# A minibinder for Amsacta moorei entomopoxvirus thymidine kinase

Our target is thymidine kinase from Amsacta moorei entomopoxvirus.

Target sequence: MSIELIIGPMFSGKTTELMRKINRYILSNQKCVIITHNIDNRFINKNIINHDGNILNKEYLYIKTNNLINEINIVDNYDIIGIDECQFFEENDLEQFCDKMANNKKKVIVAGLNCDFNRNIFNSISKLIPKVEKIKKLQAICQFCYKDASFTIKKHNKNQIIEIGGQDLYVPVCRLCYNNSY

Starting binder: MVKVKKLGEAKKFILFEVEDENGNKAYLIVSKKTKNIIKYESDEDFDLSAYDFYFDPKTKKLFVKKK

Predicted complex (target, then binder):
């Protein structure tokens, strides 16, 4: 079948977009599974339930694991496979799992953080890209100019932009504001 | 005093819990290689921006200093 990759900076709505696609397959009577990494246990329950303020459809299997390949026998009973926060999986585990499932007539939808704040791609993403049919790169809203933001910066040096509470450790930025931050 | 607790670990990442003096909590996933926080959430009353975070890859400890 195929692999689709949803990437973007922090705060770009990657999990919401993943779930939007999965819910459409559920409505079309397809068997769906969503997989997340065990390390993300505290965030994943919150992310799945509250990403867009809606409770997710309960007509899917939910798996937490440290290794995707170990889940193949369970997942083989399903048509549509969602993987969230894919950067937490080892690059060979992610790439081999997705390729094997797509070759076995599955639709695989993968969401994850595309790069670090130096704009270096995560190895799990870079190894997967040559094997995907579609890539959707989401954007956030730039913290400084409010235009579309494709990048993330760390606020560890000086926080002169936000003087009021509600500060984040990292903020989404456009290209211009990224270059002005370094 | 701020309390730091390791909640979990993967090959390349560690999950920490940070608790402020009022019992508010924040959760941070740190990359062992880059030393950077790559995902975080907190209780609404936890002011993450009030603190500097330092991860020591040799000891795998997270140190927290108020700004």
């Amino acid at each position: 079948m195929s692999i689709e990759l949803i990437i973007g900076p922090m705060f770009s709505g990657k999990t919401t977009e993943l779930m939007r696609k999965i819910n459409r397959y559920i409505l079309s009577n397809q068997k769906c599974v969503i997989i997340t990494h065990n390390i993300d246990n505290r965030f994943i329950n919150k992310n799945i339930i509250n990403h867009d303020g809606n409770i997710l459809n309960k007509e899917y299997l939910y798996i937490k694991t440290n290794n995707l390949i170990n889940e193949i026998n369970i997942v083989d009973n399903y048509d549509i496979i969602g993987i969230d926060e894919c950067q937490f999986f080892e690059e060979n585990d992610l790439e081999q799992f997705c390729d094997k499932m797509a070759n076995n007539k599955k639709k695989v939808i993968v969401a994850g953080l595309n790069c670090d704040f130096n704009r270096n791609i995560f190895n799990s993403i870079s190894k997967l890209i040559p094997k995907v049919e579609k890539i959707k790169k989401l954007q956030a809203i730039c913290q400084f100019c409010y235009k579309d933001a494709s990048f993330t910066i760390k606020k560890h040096n000086k926080n002169q932009i936000i003087e009021i509470g509600g500060q984040d450790l990292y903020v989404p930025v456009c290209r211009l504001c990224y270059n002005n931050s370094y | 005093m701020v309390k730091v607790k390791k909640l979990g670990e993967a090959k390349k990442f560690i999950l920490f819990e940070v608790e402020d003096e009022n019992g508010n909590k924040a959760y941070l996933i740190v990359s062992k290689k880059t030393k950077n926080i790559i995902k975080y959430e907190s209780d609404e009353d936890f002011d993450l921006s009030a603190y500097d975070f330092y991860f020591d890859p040799k000891t795998k400890k997270l140190f927290v200093k108020k700004k």

Every structure and binding outcome we discuss is a computer prediction, and none has been measured.

## 1. L15Q and S49G

We begin with L15Q in the binder's second strand and S49G in a loop, and predicted affinity rises. Leu15 rests against the target's Ile39 and Arg42; glutamine keeps only Ile39. Gly49 trades serine's contact with target Gln167 for a backbone-to-backbone hydrogen bond with Gly166, perhaps because glycine lets the chains approach closely. We cannot divide the credit, and both substitutions enter the baseline, our best design so far.

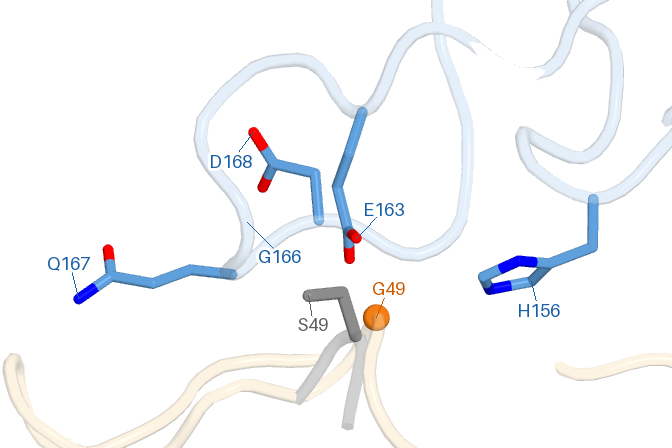
S49G, with the old side chain in gray, the new residue in orange, and target residues including Gly166 and Gln167 in blue. Dashes in these pictures mark polar contacts in a single prediction; the text follows the consensus of the predictions, so the two can differ.

## 2. K39Y and E44H

With K39Y in the fourth strand and E44H in the following loop, predicted affinity falls sharply. In the baseline, Lys39 forms salt bridges with the target's Asp40 and Glu85, while the backbone of Glu44 bonds to target Gln167. The mutant cannot be placed reliably. Removing a positive charge from between two acids is a plausible cause, though histidine may contribute.

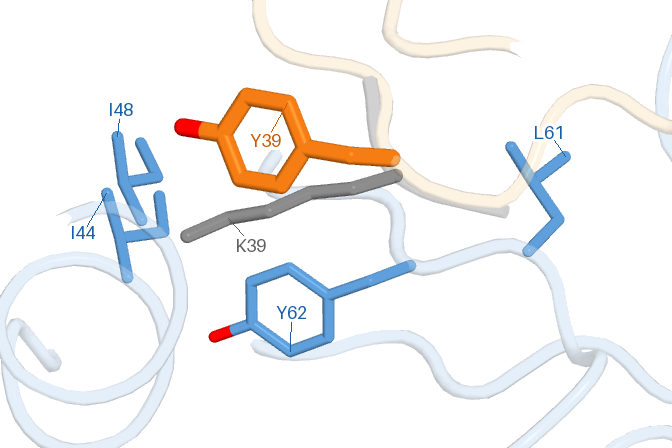
K39Y near target Ile44, Ile48, Leu61 and Tyr62, with the old binder overlaid on the new pose.

## 3. Y40I and F46H

The calculation strongly disfavors Y40I with F46H. Tyr40, in the fourth strand, lies along the target's Asp168, Leu169 and Tyr170 and hydrogen-bonds to the backbone there, whereas loop residue Phe46 only grazes target Gln167. No dependable pose emerges. We suspect position 40, since isoleucine offers neither tyrosine's broad ring nor its hydroxyl.

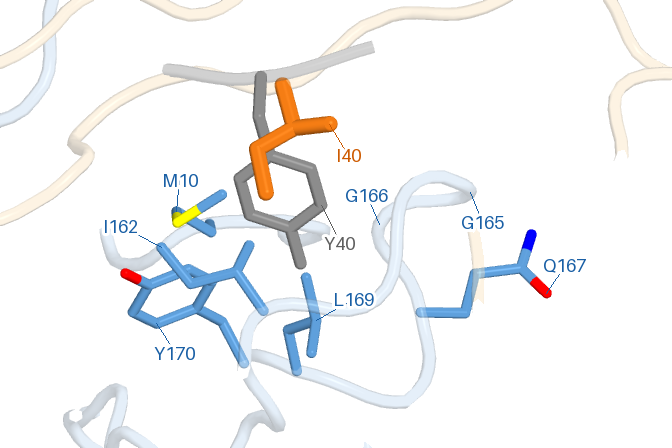
Y40I beside target Met10, Gln167, Leu169 and Tyr170.

## 4. Y27L and D43E

Now take Y27L in the third strand and D43E in a loop: the predicted effect is positive. Leucine preserves tyrosine's contacts with the target's Arg42 and Phe43. Glu43, one methylene longer than aspartate, reaches that same phenylalanine, where Asp43 has no steady partner. The binder's Gln15 also gains hydrogen bonds to target Asn41, possibly because a smaller neighbor lets it settle. This mutant becomes the baseline.

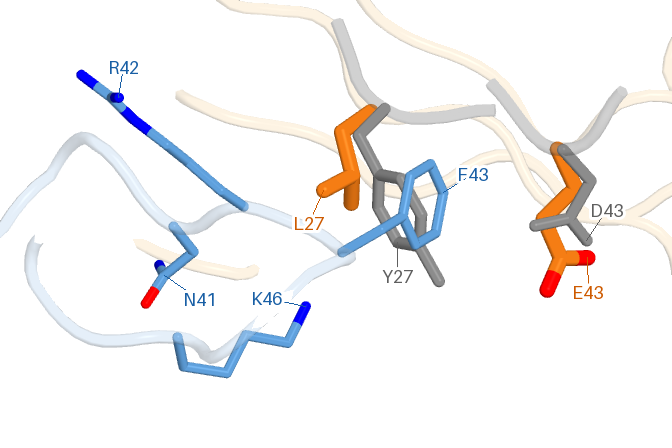
Y27L and D43E with target Asn41, Arg42 and Phe43.

## 5. I38V and S42I

Predicted affinity falls when I38V and S42I enter the fourth strand. Ile38 touches the target's Phe88 and Phe122, but the shorter valine here reaches only Phe88. Ile42, like serine, hardly meets the target. Elsewhere, the binder's Phe13 loses target Gln87, and Tyr40 loses target Asp168. The interface seems to shift, and we keep the baseline.

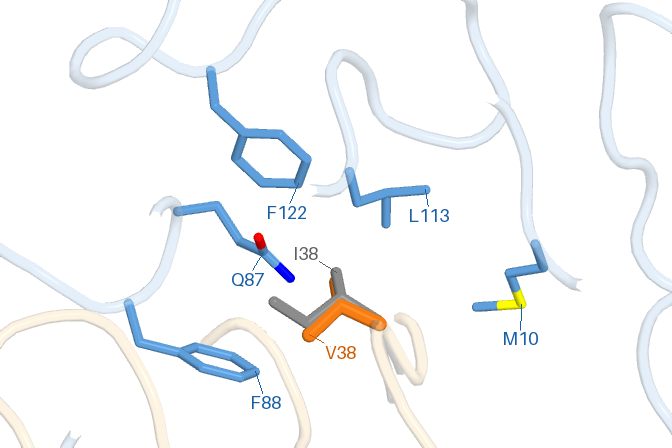
I38V among target Gln87, Phe88, Leu113 and Phe122.

## 6. K12Y, L27T and E43D

Together, K12Y, L27T and E43D have a large negative predicted effect. At loop position 12, a salt bridge to target Glu91 gives way to a hydrogen bond and packing. Thr27 and Asp43 both let go of target Phe43, as does the binder's Lys25. Uncovering that aromatic ring looks costly, although the lost charge could matter too.

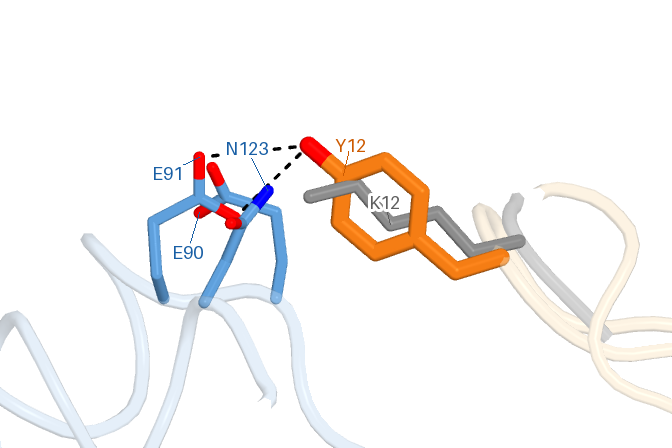
K12Y facing target Glu90, Glu91 and Asn123.

## 7. E43D and G49D

Pairing the loop substitutions E43D and G49D makes predicted affinity fall steeply. Asp43 still touches target Phe43, and Asp49 even gains a salt bridge to target Lys155. However, the binder's Lys25 leaves Phe43, and its Tyr40 loses target Asp168. Those losses may outweigh the gain, so a new salt bridge is no guarantee of improvement.

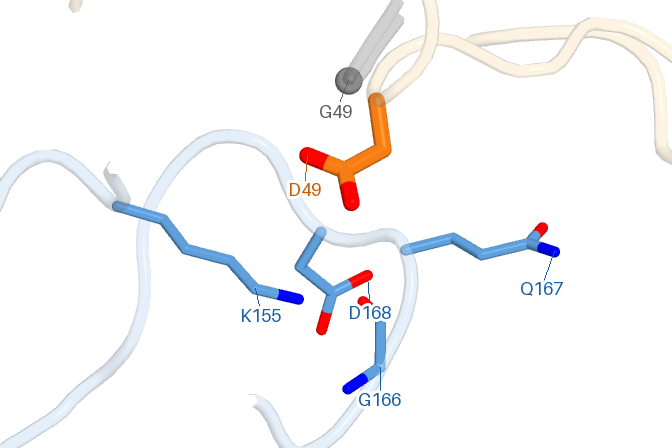
G49D near target Lys155, Gly166, Gln167 and Asp168.

## 8. I38V, E44P and D45G

The combination of I38V, E44P and D45G is favored by the calculation and becomes our baseline. This time Val38 holds both Phe88 and Phe122 on the target. Pro44 retains the backbone hydrogen bond to target Gln167, while Gly45 stays peripheral. New hydrogen bonds join the binder's Glu41, Glu43 and Asp47 to the target's Phe43, Gln167 and Gly166, respectively. Rigid proline beside flexible glycine may reshape the loop, but no substitution is tested alone.

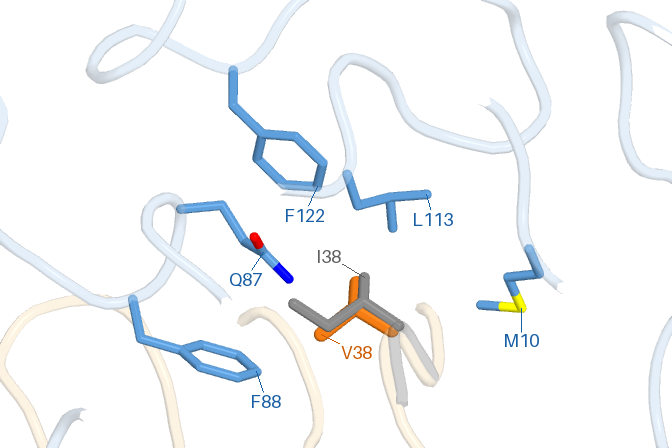
I38V with target Met10, Phe88, Leu113 and Phe122.

## 9. Q15M and L27T

For Q15M with L27T, on neighboring strands, the predicted effect is strongly negative. Methionine touches the target's Ile39 and Phe43 but gives up glutamine's hydrogen bonds to Asn41. Thr27 keeps target Phe43 and loses Arg42. Both mutants with threonine here fare badly, which suggests that a short, polar side chain replaces leucine poorly.

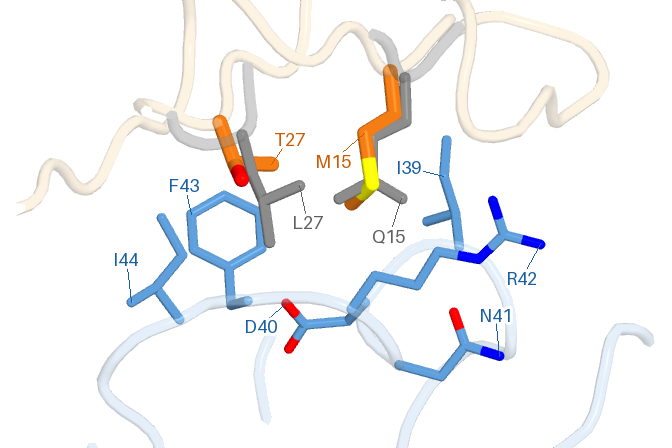
Q15M and L27T against target Ile39, Asn41, Arg42 and Phe43.

## 10. F13V, L27I and S42Y

Next come three strand substitutions, F13V, L27I and S42Y, and predicted affinity falls a long way. In the baseline, Phe13 spans the target's Gln87, Phe88 and Phe122, Leu27 meets its Arg42 and Phe43, and Ser42 is marginal. Valine probably cannot cover the same aromatic patch, but without a trustworthy pose we cannot separate the three effects.

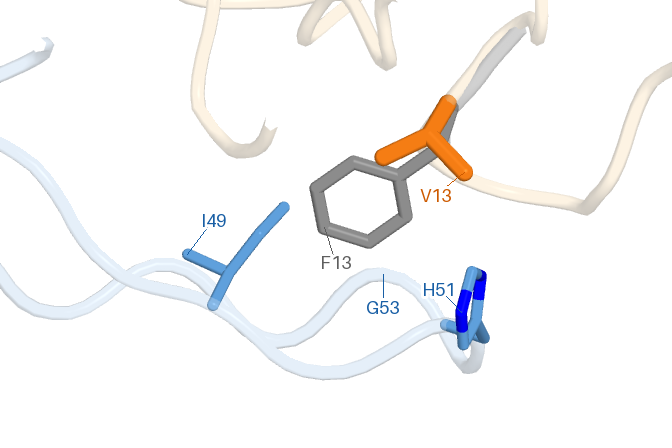
F13V near target Ile49, His51 and Gly53, with the old binder superimposed on the new pose.

## 11. F13V and E41L

F13V with E41L is heavily disfavored by the calculation, and the binding pose is again uncertain. Besides removing the Phe13 ring, this mutant replaces fourth-strand Glu41, which leans on target Phe43 and hydrogen-bonds to its backbone. A leucine side chain cannot make that bond. Either loss might explain the result.

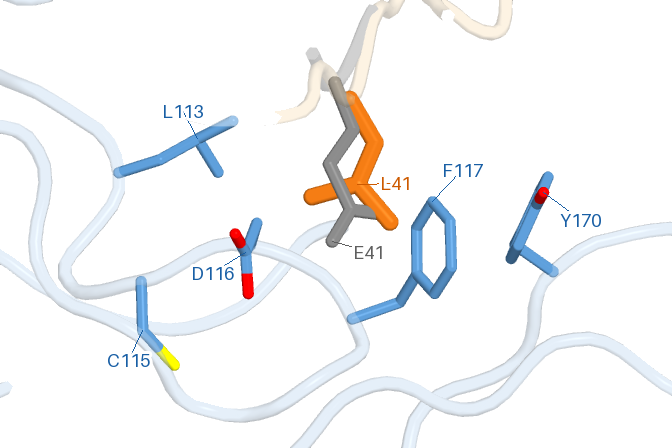
E41L near target Leu113, Phe117 and Tyr170, with the old binder laid over the new pose.

## 12. Q15N and E41W

With Q15N and E41W, we see a large fall in predicted affinity and no convincing placement. Asparagine keeps glutamine's amide but may be too short to bond with target Asn41. Tryptophan puts a bulky ring where glutamate bonds to the backbone of target Phe43. Both substitutions thus threaten polar contacts with one stretch of the target.

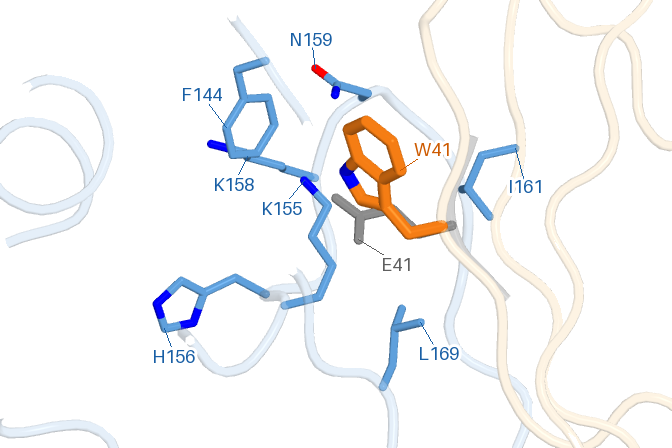
E41W near target Phe144, Lys155 and His156, with the old binder aligned to the new pose.

## 13. G8E and K67R

G8E in the first strand and K67R at the C terminus leave predicted affinity essentially unchanged. Glu8 now rests on target Ile39, and Arg67 bonds to the backbone of target His156. Meanwhile, the binder's Gln15 loses part of its hold on target Asn41, and Asn36 leaves target Phe117. Gains and losses may cancel, and the baseline stands.

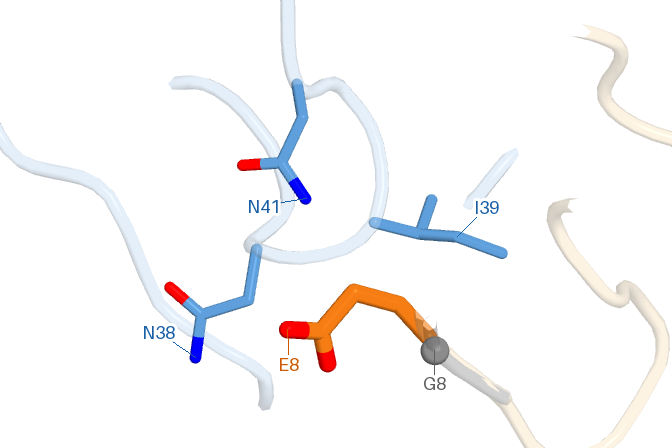
G8E beside target Asn38, Ile39 and Asn41.

## 14. N36W and E41V

The predicted effect of N36W with E41V is negative. At loop position 36, tryptophan keeps target Phe117 and adds Lys154 and Tyr170. Val41 still touches target Phe43 but loses the hydrogen bond, and the binder's Gln15, Lys25 and Leu27 shed contacts nearby. Extra packing in one region apparently fails to repay loosening in another.

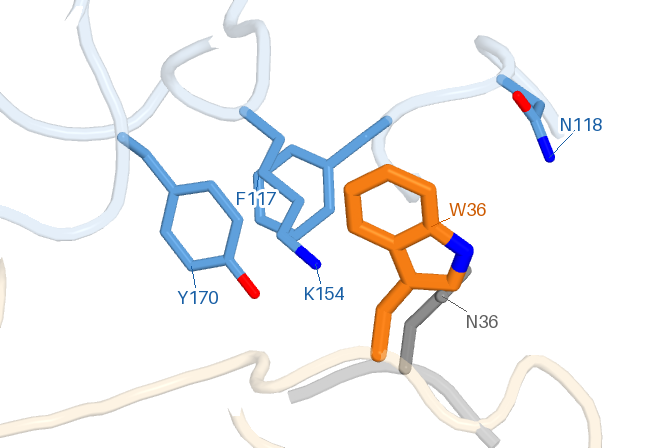
N36W among target Phe117, Lys154 and Tyr170.

## 15. I29M and G45Y

Introduce I29M and G45Y, and predicted affinity falls greatly, leaving no reliable pose. Third-strand Ile29 normally bridges the target's Ile39 and Phe88, while Gly45 only brushes its Gln167. Flexible methionine may fit less snugly than branched isoleucine, or tyrosine may distort the loop; the contacts cannot tell us which.

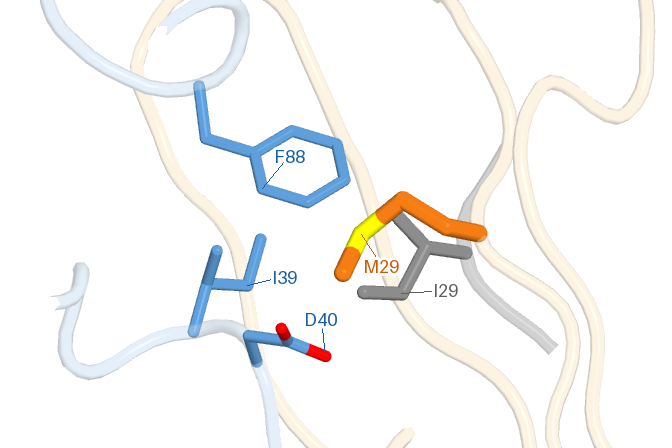
I29M with target Ile39, Asp40 and Phe88.

## 16. P44E and G49S

P44E and G49S restore two starting loop residues, and the predicted effect is neutral. Position 44 loses its backbone bond to target Gln167, but the binder's Leu48 and Ser49 form their own with that residue, and serine also bonds to target Gly166. Neither Pro44 nor Gly49 therefore seems essential. We retain the baseline.

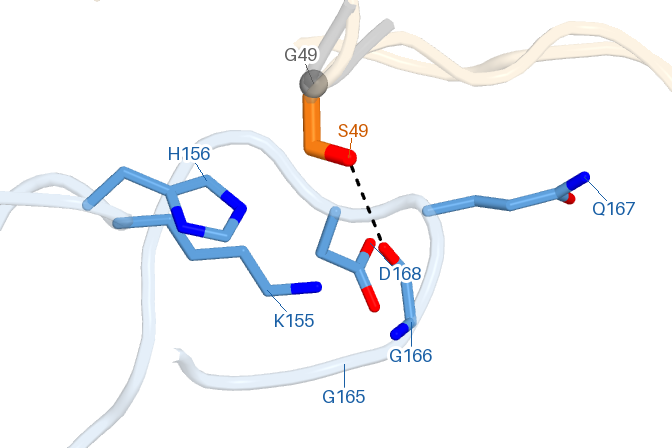
G49S alongside target Gly165, Gly166 and Gln167.

## 17. F13T and L27K

The calculation strongly disfavors F13T with L27K, and yields no credible pose. Threonine removes the ring that meets the target's Phe88 and Phe122, while lysine brings a positive charge to a position facing target Arg42. Lost hydrophobic packing and charge repulsion are both reasonable suspects.

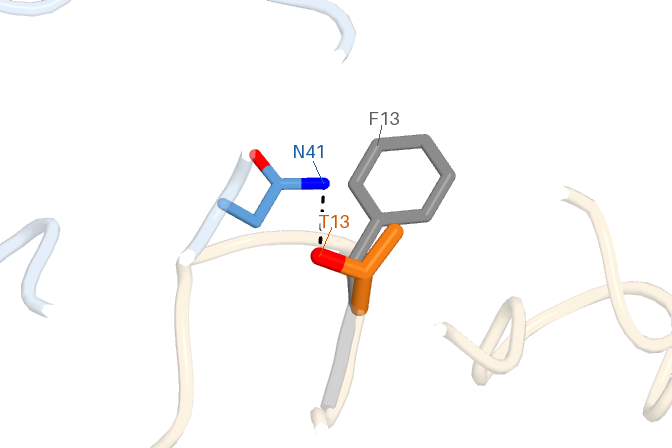
F13T near target Asn41, with the old binder overlaid on the new pose.

## What this target wants from a binder

Our best design is mutant 8, carrying L15Q, Y27L, I38V, D43E, E44P, D45G and S49G. Its predicted affinity is far above that of the starting binder, and its interface is modelled with moderate confidence.

Final sequence: MVKVKKLGEAKKFIQFEVEDENGNKALLIVSKKTKNIVKYESEPGFDLGAYDFYFDPKTKKLFVKKK

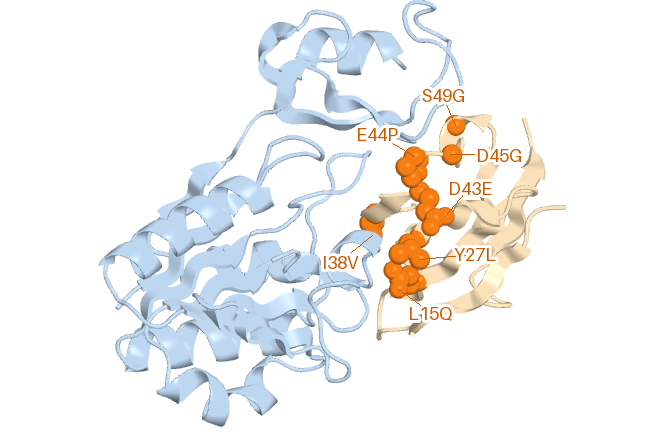
The final complex, with the target in pale blue, the binder in pale orange, and side chains that differ from the start as orange spheres.

Because substitutions always come in groups, our lessons about individual positions are inferences. The predictions favor hydrophobic cover for the target's Phe88 and Phe122, supplied by an aromatic ring at binder position 13 and branched aliphatic side chains at 29 and 38. They favor lysines at 12 and 39, facing target acids, and tyrosine at 40, along the target's Leu169 and Tyr170.

Around the target's Asn41 to Phe43, the preferred binder combines Leu27 with long polar side chains that both pack and hydrogen-bond: Gln15, Glu41 and Glu43. The binder loop from 44 to 49 appears to need hydrogen bonds to the target's Gly166 and Gln167, which more than one sequence can provide.

The predictions argue against shrinking the binder's Phe13, replacing its Lys39 or Tyr40, putting threonine or lysine at 27, shortening Glu43, or making position 41 hydrophobic. Above all, they favor preserving these central contacts over adding new ones at the edges.